# Designing a nanobody against a SnoaL-like protein

The target was a SnoaL-like protein from Sphingobacterium.

Target sequence: MKKIIAILLFCGLTTFVQAQSDLTKQDKQTIQAFVSVLKSWDVDKIANLISYDFNNIEAGGKKLKIKDKEAFKKNADKILTKKRGAAIVNAKLSDWERIGAKGFSLQTDQVTIWSDEDGKKIVSIF

Starting nanobody, numbered sequentially along the chain: DVQLVESGGGSVQAGGSLRLSCAASGRTSDIAGVAWFRQAPGKEREFVVAIILETGRTSYADSVKGRFTISVDNAKDTVYLQMNSLKPEDTAVYYCAAQEYDGKKGSFSVYWGLGTQVTVSS

All structures and binding outcomes described here were computed, and none was measured.

## The CDR2 and CDR3 contacts

In round 1, predicted binding deteriorated sharply after S107I. The binder's Ser107, in CDR3, had rested against target Phe54. Isoleucine might have suited an aromatic neighbour, but the variant could not be placed reliably on the target, so the contacts offered no explanation.

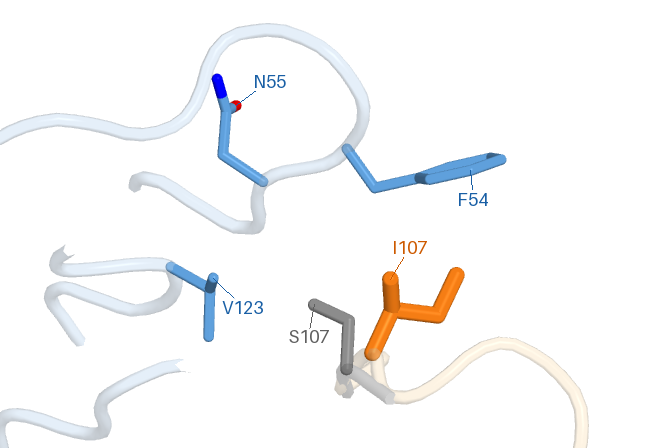
S107I beside target Phe54, Asn55 and Val123, with the old side chain gray, the new one orange and the target's residues blue. Here and below, any dashes link polar atoms that lie close in one sampled model; the text goes by what most predictions agree on, which may be fewer bonds.

Round 2 paired I52F with Y101S, and the predicted outcome was a large loss of affinity. In CDR2, Ile52 had packed against target Ile99 and Gln107, while Tyr101 in CDR3 had lain on target Lys102 and hydrogen-bonded to Glu117. No credible complex emerged. Either crowding by the phenylalanine or removal of the tyrosine ring could have been responsible.

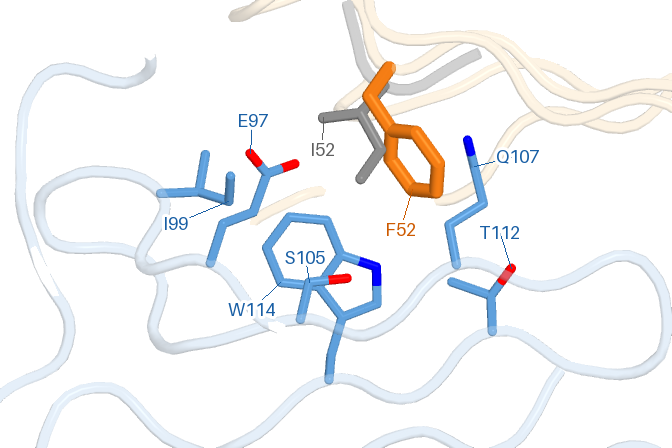
I52F, overlaid on the earlier pose, near target Ile99, Gln107 and Trp114.

Round 3 combined I51T, S59H and Y101E, and was expected to fall far behind the starting design. In CDR2, Ile51 had only grazed the target, and Ser59 had sat against its Gln107. The binding mode was again uncertain. A glutamate replacing the binder's Tyr101 might have repelled target Glu117, though the three mutations could not be separated.

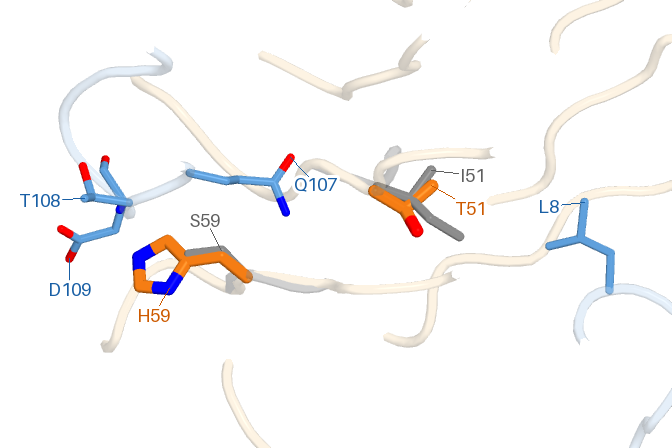
S59H and I51T, overlaid on the earlier pose, near target Leu8, Gln107 and Asp109.

## The strand face around target Ile99 and Trp114

Round 4 introduced A50H, I52M and G106R, and modelled affinity stood above that of the starting design. In CDR2, His50 packed against target Gln107 as alanine had, and Met52 kept target Ile99 while trading Gln107 for Trp114. Flexible methionine plausibly fitted well between those hydrophobic side chains. In CDR3, Gly106 had made little contact, whereas Arg106 formed a salt bridge with target Glu117.

The pose also shifted. The binder's Gln99 gained a hydrogen bond to target Gln107, while framework Phe37 and Trp112 lost their packing on target Phe126. No single mutation could be credited, and all three went forward as the current lead.

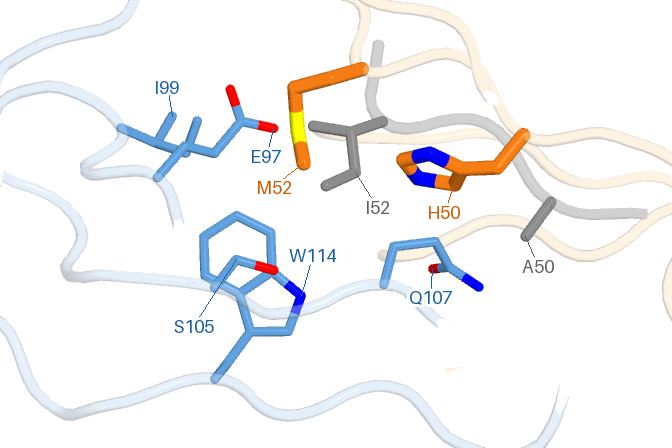
I52M and A50H among target Ile99, Gln107 and Trp114.

In round 5, computed binding deteriorated greatly after M52W and V110L. Trp52 kept the methionine's partners, target Ile99 and Trp114, and added packing on Ser105 and a hydrogen bond to Glu97. Leu110 in CDR3 met target Glu58 and Phe126, just as valine had. The binder moved, however, and its Ala32, Glu54 and Arg57 each lost a contact. The bulky indole may have gained its own contacts at its neighbours' expense, although the leucine could also have contributed.

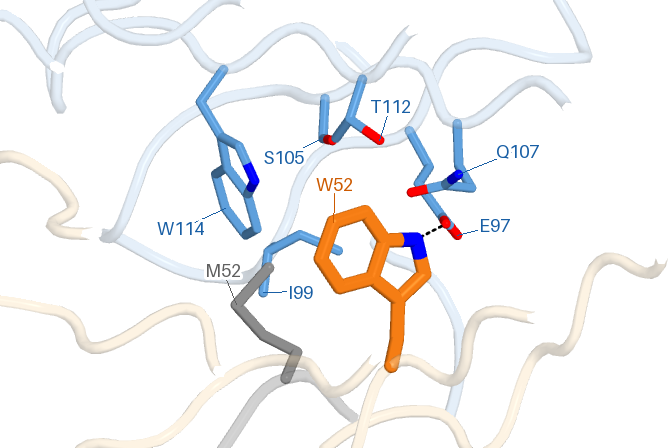
M52W among target Glu97, Ile99, Ser105 and Trp114.

## CDR3 and the surface from target Asn56 to Glu117

For R106M in round 6, the prediction was a loss of affinity. Methionine still lay against target Glu117 but, being uncharged, could not keep the arginine's salt bridge. That charge pair was probably useful in this pose, and a new contact between the binder's Met52 and target Gln107 did not make up for it.

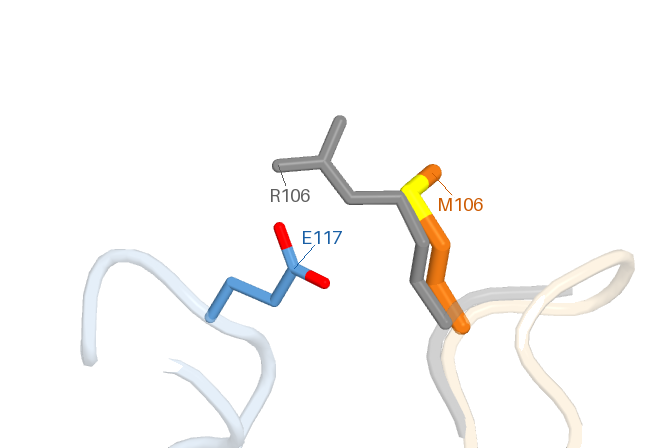
R106M beside target Glu117.

Round 7, with R106G and F108L, was predicted to come out far behind the current lead. The binder's Phe108 had packed against target Lys102, Trp114 and Phe126, with backbone hydrogen bonds to Asn56 and Ser124. The variant reshaped that anchor while also removing the salt bridge to target Glu117, and it yielded no dependable pose to distinguish the two effects.

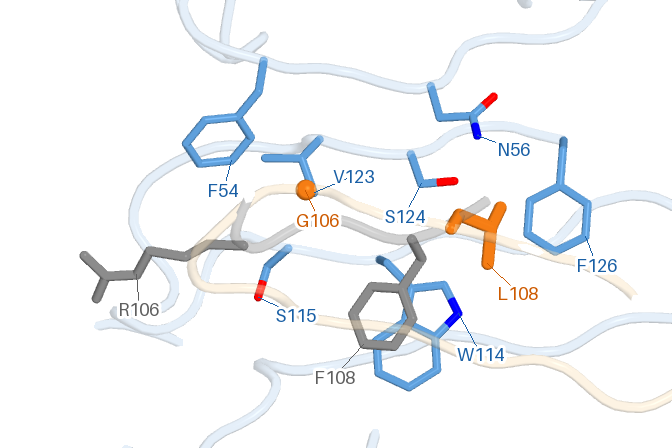
F108L and R106G near target Asn56, Trp114, Ser124 and Phe126.

After S109N in round 8, modelled affinity stood below that of the current lead. Ser109 in CDR3 had hydrogen-bonded to target Asn56, which the asparagine hardly reached. Both side chains are polar, so the short hydroxyl presumably had the better geometry for this partner.

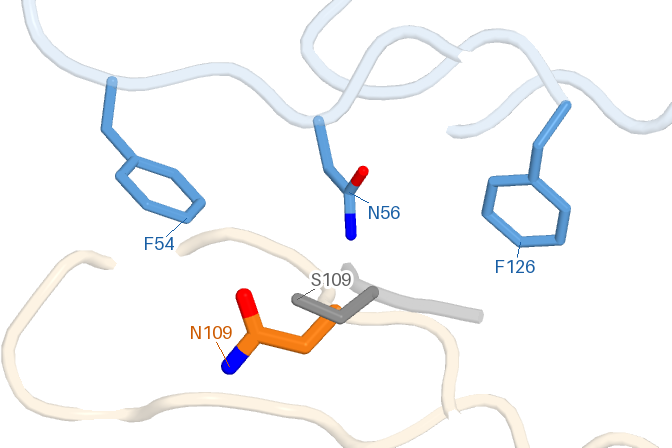
S109N near target Phe54, Asn56 and Phe126.

In round 9, predicted binding deteriorated steeply after H50A, R106G and F108A. Together these removed the binder's histidine from target Gln107, its arginine from Glu117 and its phenyl ring from Trp114 and Phe126. No convincing complex formed, perhaps because so much contact surface disappeared at once.

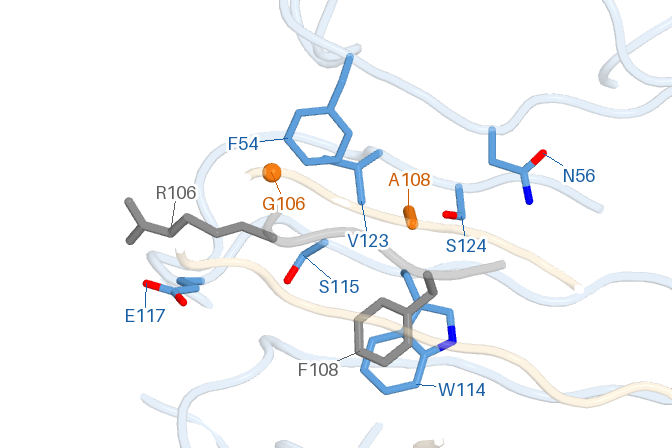
F108A and R106G near target Trp114, Glu117 and Ser124.

Round 10 tested F108I alone, and the computed result was a gain of affinity. Ile108 kept the packing on target Trp114 and the backbone hydrogen bond to Ser124, but gave up the phenylalanine's contacts with Lys102, Phe126 and Asn56. As the pose adjusted, Asp30 in CDR1 gained a salt bridge to target Lys102, and the binder's Arg57 lost one to target Glu97. A compact, β-branched side chain may have let the loop sit more comfortably along the target's strand. This variant became the current lead.

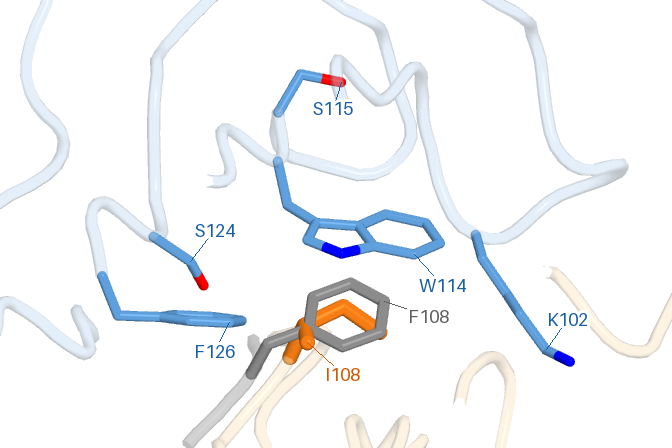
F108I among target Lys102, Trp114, Ser124 and Phe126.

Round 11 made H50A and I108A, and was expected to land far behind the current lead. Ala50 scarcely met target Gln107, and Ala108 left target Trp114 and Ser124 for Phe54. In the shifted complex, the binder lost its salt bridges to target Lys102 and Asp95, along with the hydrogen bond from its Gln99 to target Gln107, although Arg57 regained target Glu97. One or both of the larger side chains had apparently been holding the binder in register.

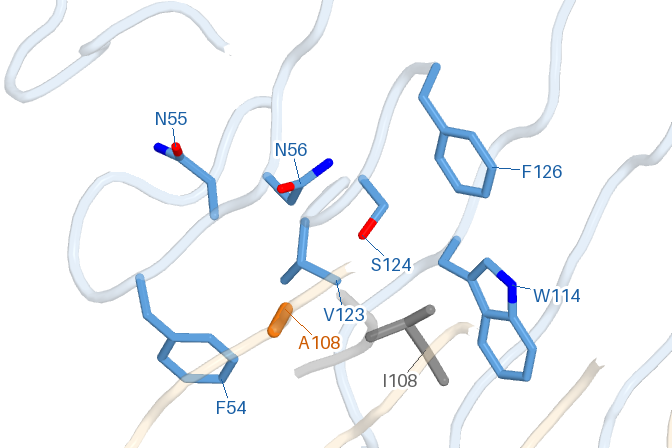
I108A near target Phe54, Trp114 and Ser124.

## CDR2 beside target Glu97 and Gln107

With T55A in round 12, predicted affinity stood below that of the current lead. Thr55 in CDR2 had hydrogen-bonded to target Glu97, whereas alanine, lacking the hydroxyl, rested on target Ala19. The pose moved, separating the binder's Glu54 from target Ile99 and breaking the bond from its Arg57 to the backbone of target Ser94. Arg57 picked up a salt bridge to Glu97 instead, but the threonine had probably helped to position this loop.

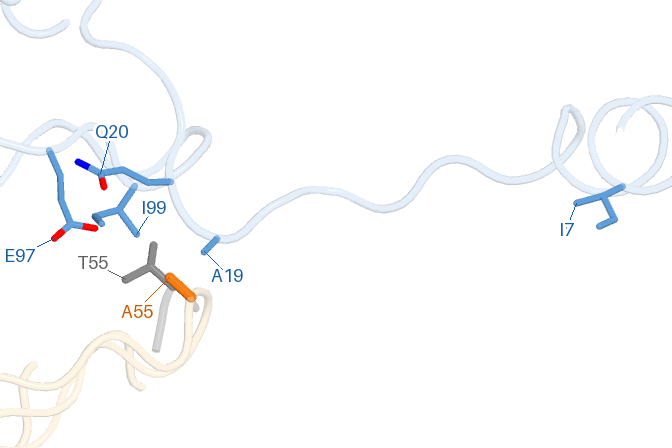
T55A near target Ala19, Glu97 and Ile99.

In round 13, modelled binding deteriorated severely after R27D and H50Q. Arg27 in CDR1 had no lasting contact with the target, while His50 had packed against target Gln107. The variant did not dock with any certainty. Loss of the flat imidazole was the more direct suspect, but an indirect effect of the charge reversal could not be excluded.

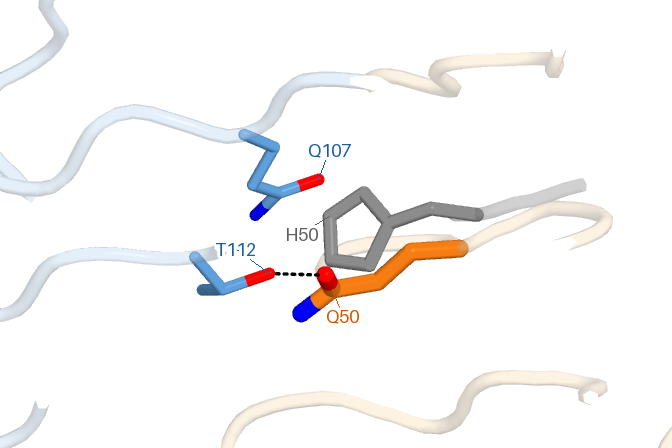
H50Q beside target Gln107 and Thr112.

## The target Phe54 patch and the CDR1 and CDR2 edges

Round 14 combined R106G with S107I, and the predicted outcome was a gain of affinity. The binder's Arg106 by then merely lay against target Glu117, without its salt bridge, so returning to glycine probably cost little. Ser107 had only brushed the target, whereas Ile107 packed against its Phe54, Asn55 and Val123, a largely hydrophobic patch. Both mutations were carried into the current lead.

The same Gly106 and Ile107 pair had fared very poorly in round 1. The difference now was the presence of His50, Met52 and Ile108, which suggested that they set up a pose with room for the isoleucine.

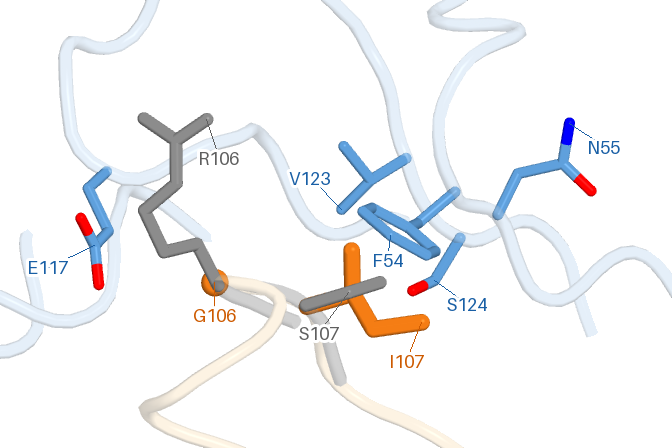
S107I and R106G near target Phe54, Asn55, Glu117 and Val123.

Round 15, with T55G, R57S and S109A, was predicted to fall far behind the current lead. The binder's Thr55 was by now only in light contact, but Arg57 had formed a salt bridge with target Asp95 and a hydrogen bond to the Ser94 backbone, and Ser109 had rested on target Asn56. No reliable pose was found. Serine lacks the arginine's reach and charge, making that a plausible cause, though it was not isolated.

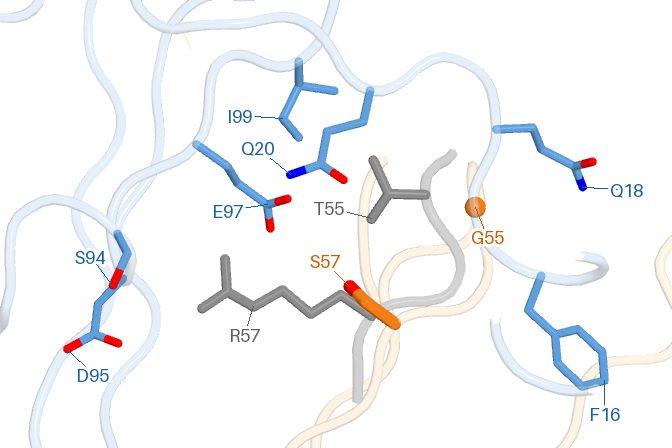
R57S and T55G, overlaid on the earlier pose, near target Ser94, Asp95 and Glu97.

After A32F in round 16, computed affinity stood far below that of the current lead. Ala32 in CDR1 had packed against target Trp114, and the variant found no settled binding mode. The space beside that indole most likely held a methyl group but not a phenyl ring.

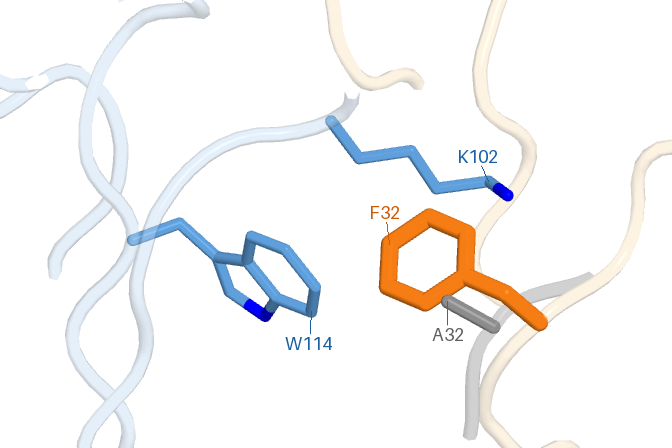
A32F beside target Lys102 and Trp114.

## What the target wants from a binder

The best design came from round 14 and differed from the start by A50H, I52M, S107I and F108I. Its interface was modelled with confidence, and it was predicted to bind far better than the starting nanobody.

Final sequence: DVQLVESGGGSVQAGGSLRLSCAASGRTSDIAGVAWFRQAPGKEREFVVHIMLETGRTSYADSVKGRFTISVDNAKDTVYLQMNSLKPEDTAVYYCAAQEYDGKKGIISVYWGLGTQVTVSS

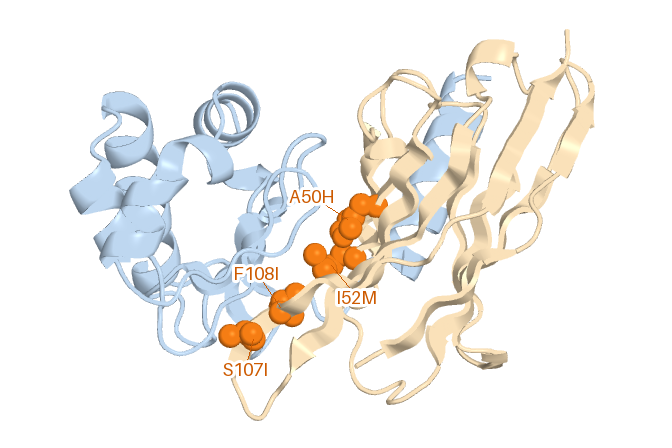
The final complex, with the target pale blue, the binder pale orange and the side chains that differ from the start as orange spheres.

The predictions favored close-fitting nonpolar side chains around target Trp114: a small alanine at binder position 32, a flexible methionine at 52 and an isoleucine at 108, which in the final model also reached target Phe126. With these and His50 against target Gln107 in place, they favored Ile107 on the target's Phe54 and Val123 patch, alongside Gly106.

Around that core, the favored design kept its polar contacts. The binder's Asp30 and Glu54 paired with target Lys102, Arg57 with Asp95, Tyr101 with Glu117, and Gln99 with Gln107 and Trp114. Small hydroxyl side chains were preferred over the alternatives tried at binder positions 55 and 109.

The predictions argued against a bulky ring at binder position 32. Less conclusively, because other mutations came with them, they disfavored aromatics at 52, alanine or leucine at 108, and replacing His50, Arg57 or Tyr101. They rewarded fit more than added contacts, and that fit depended on the rest of the interface.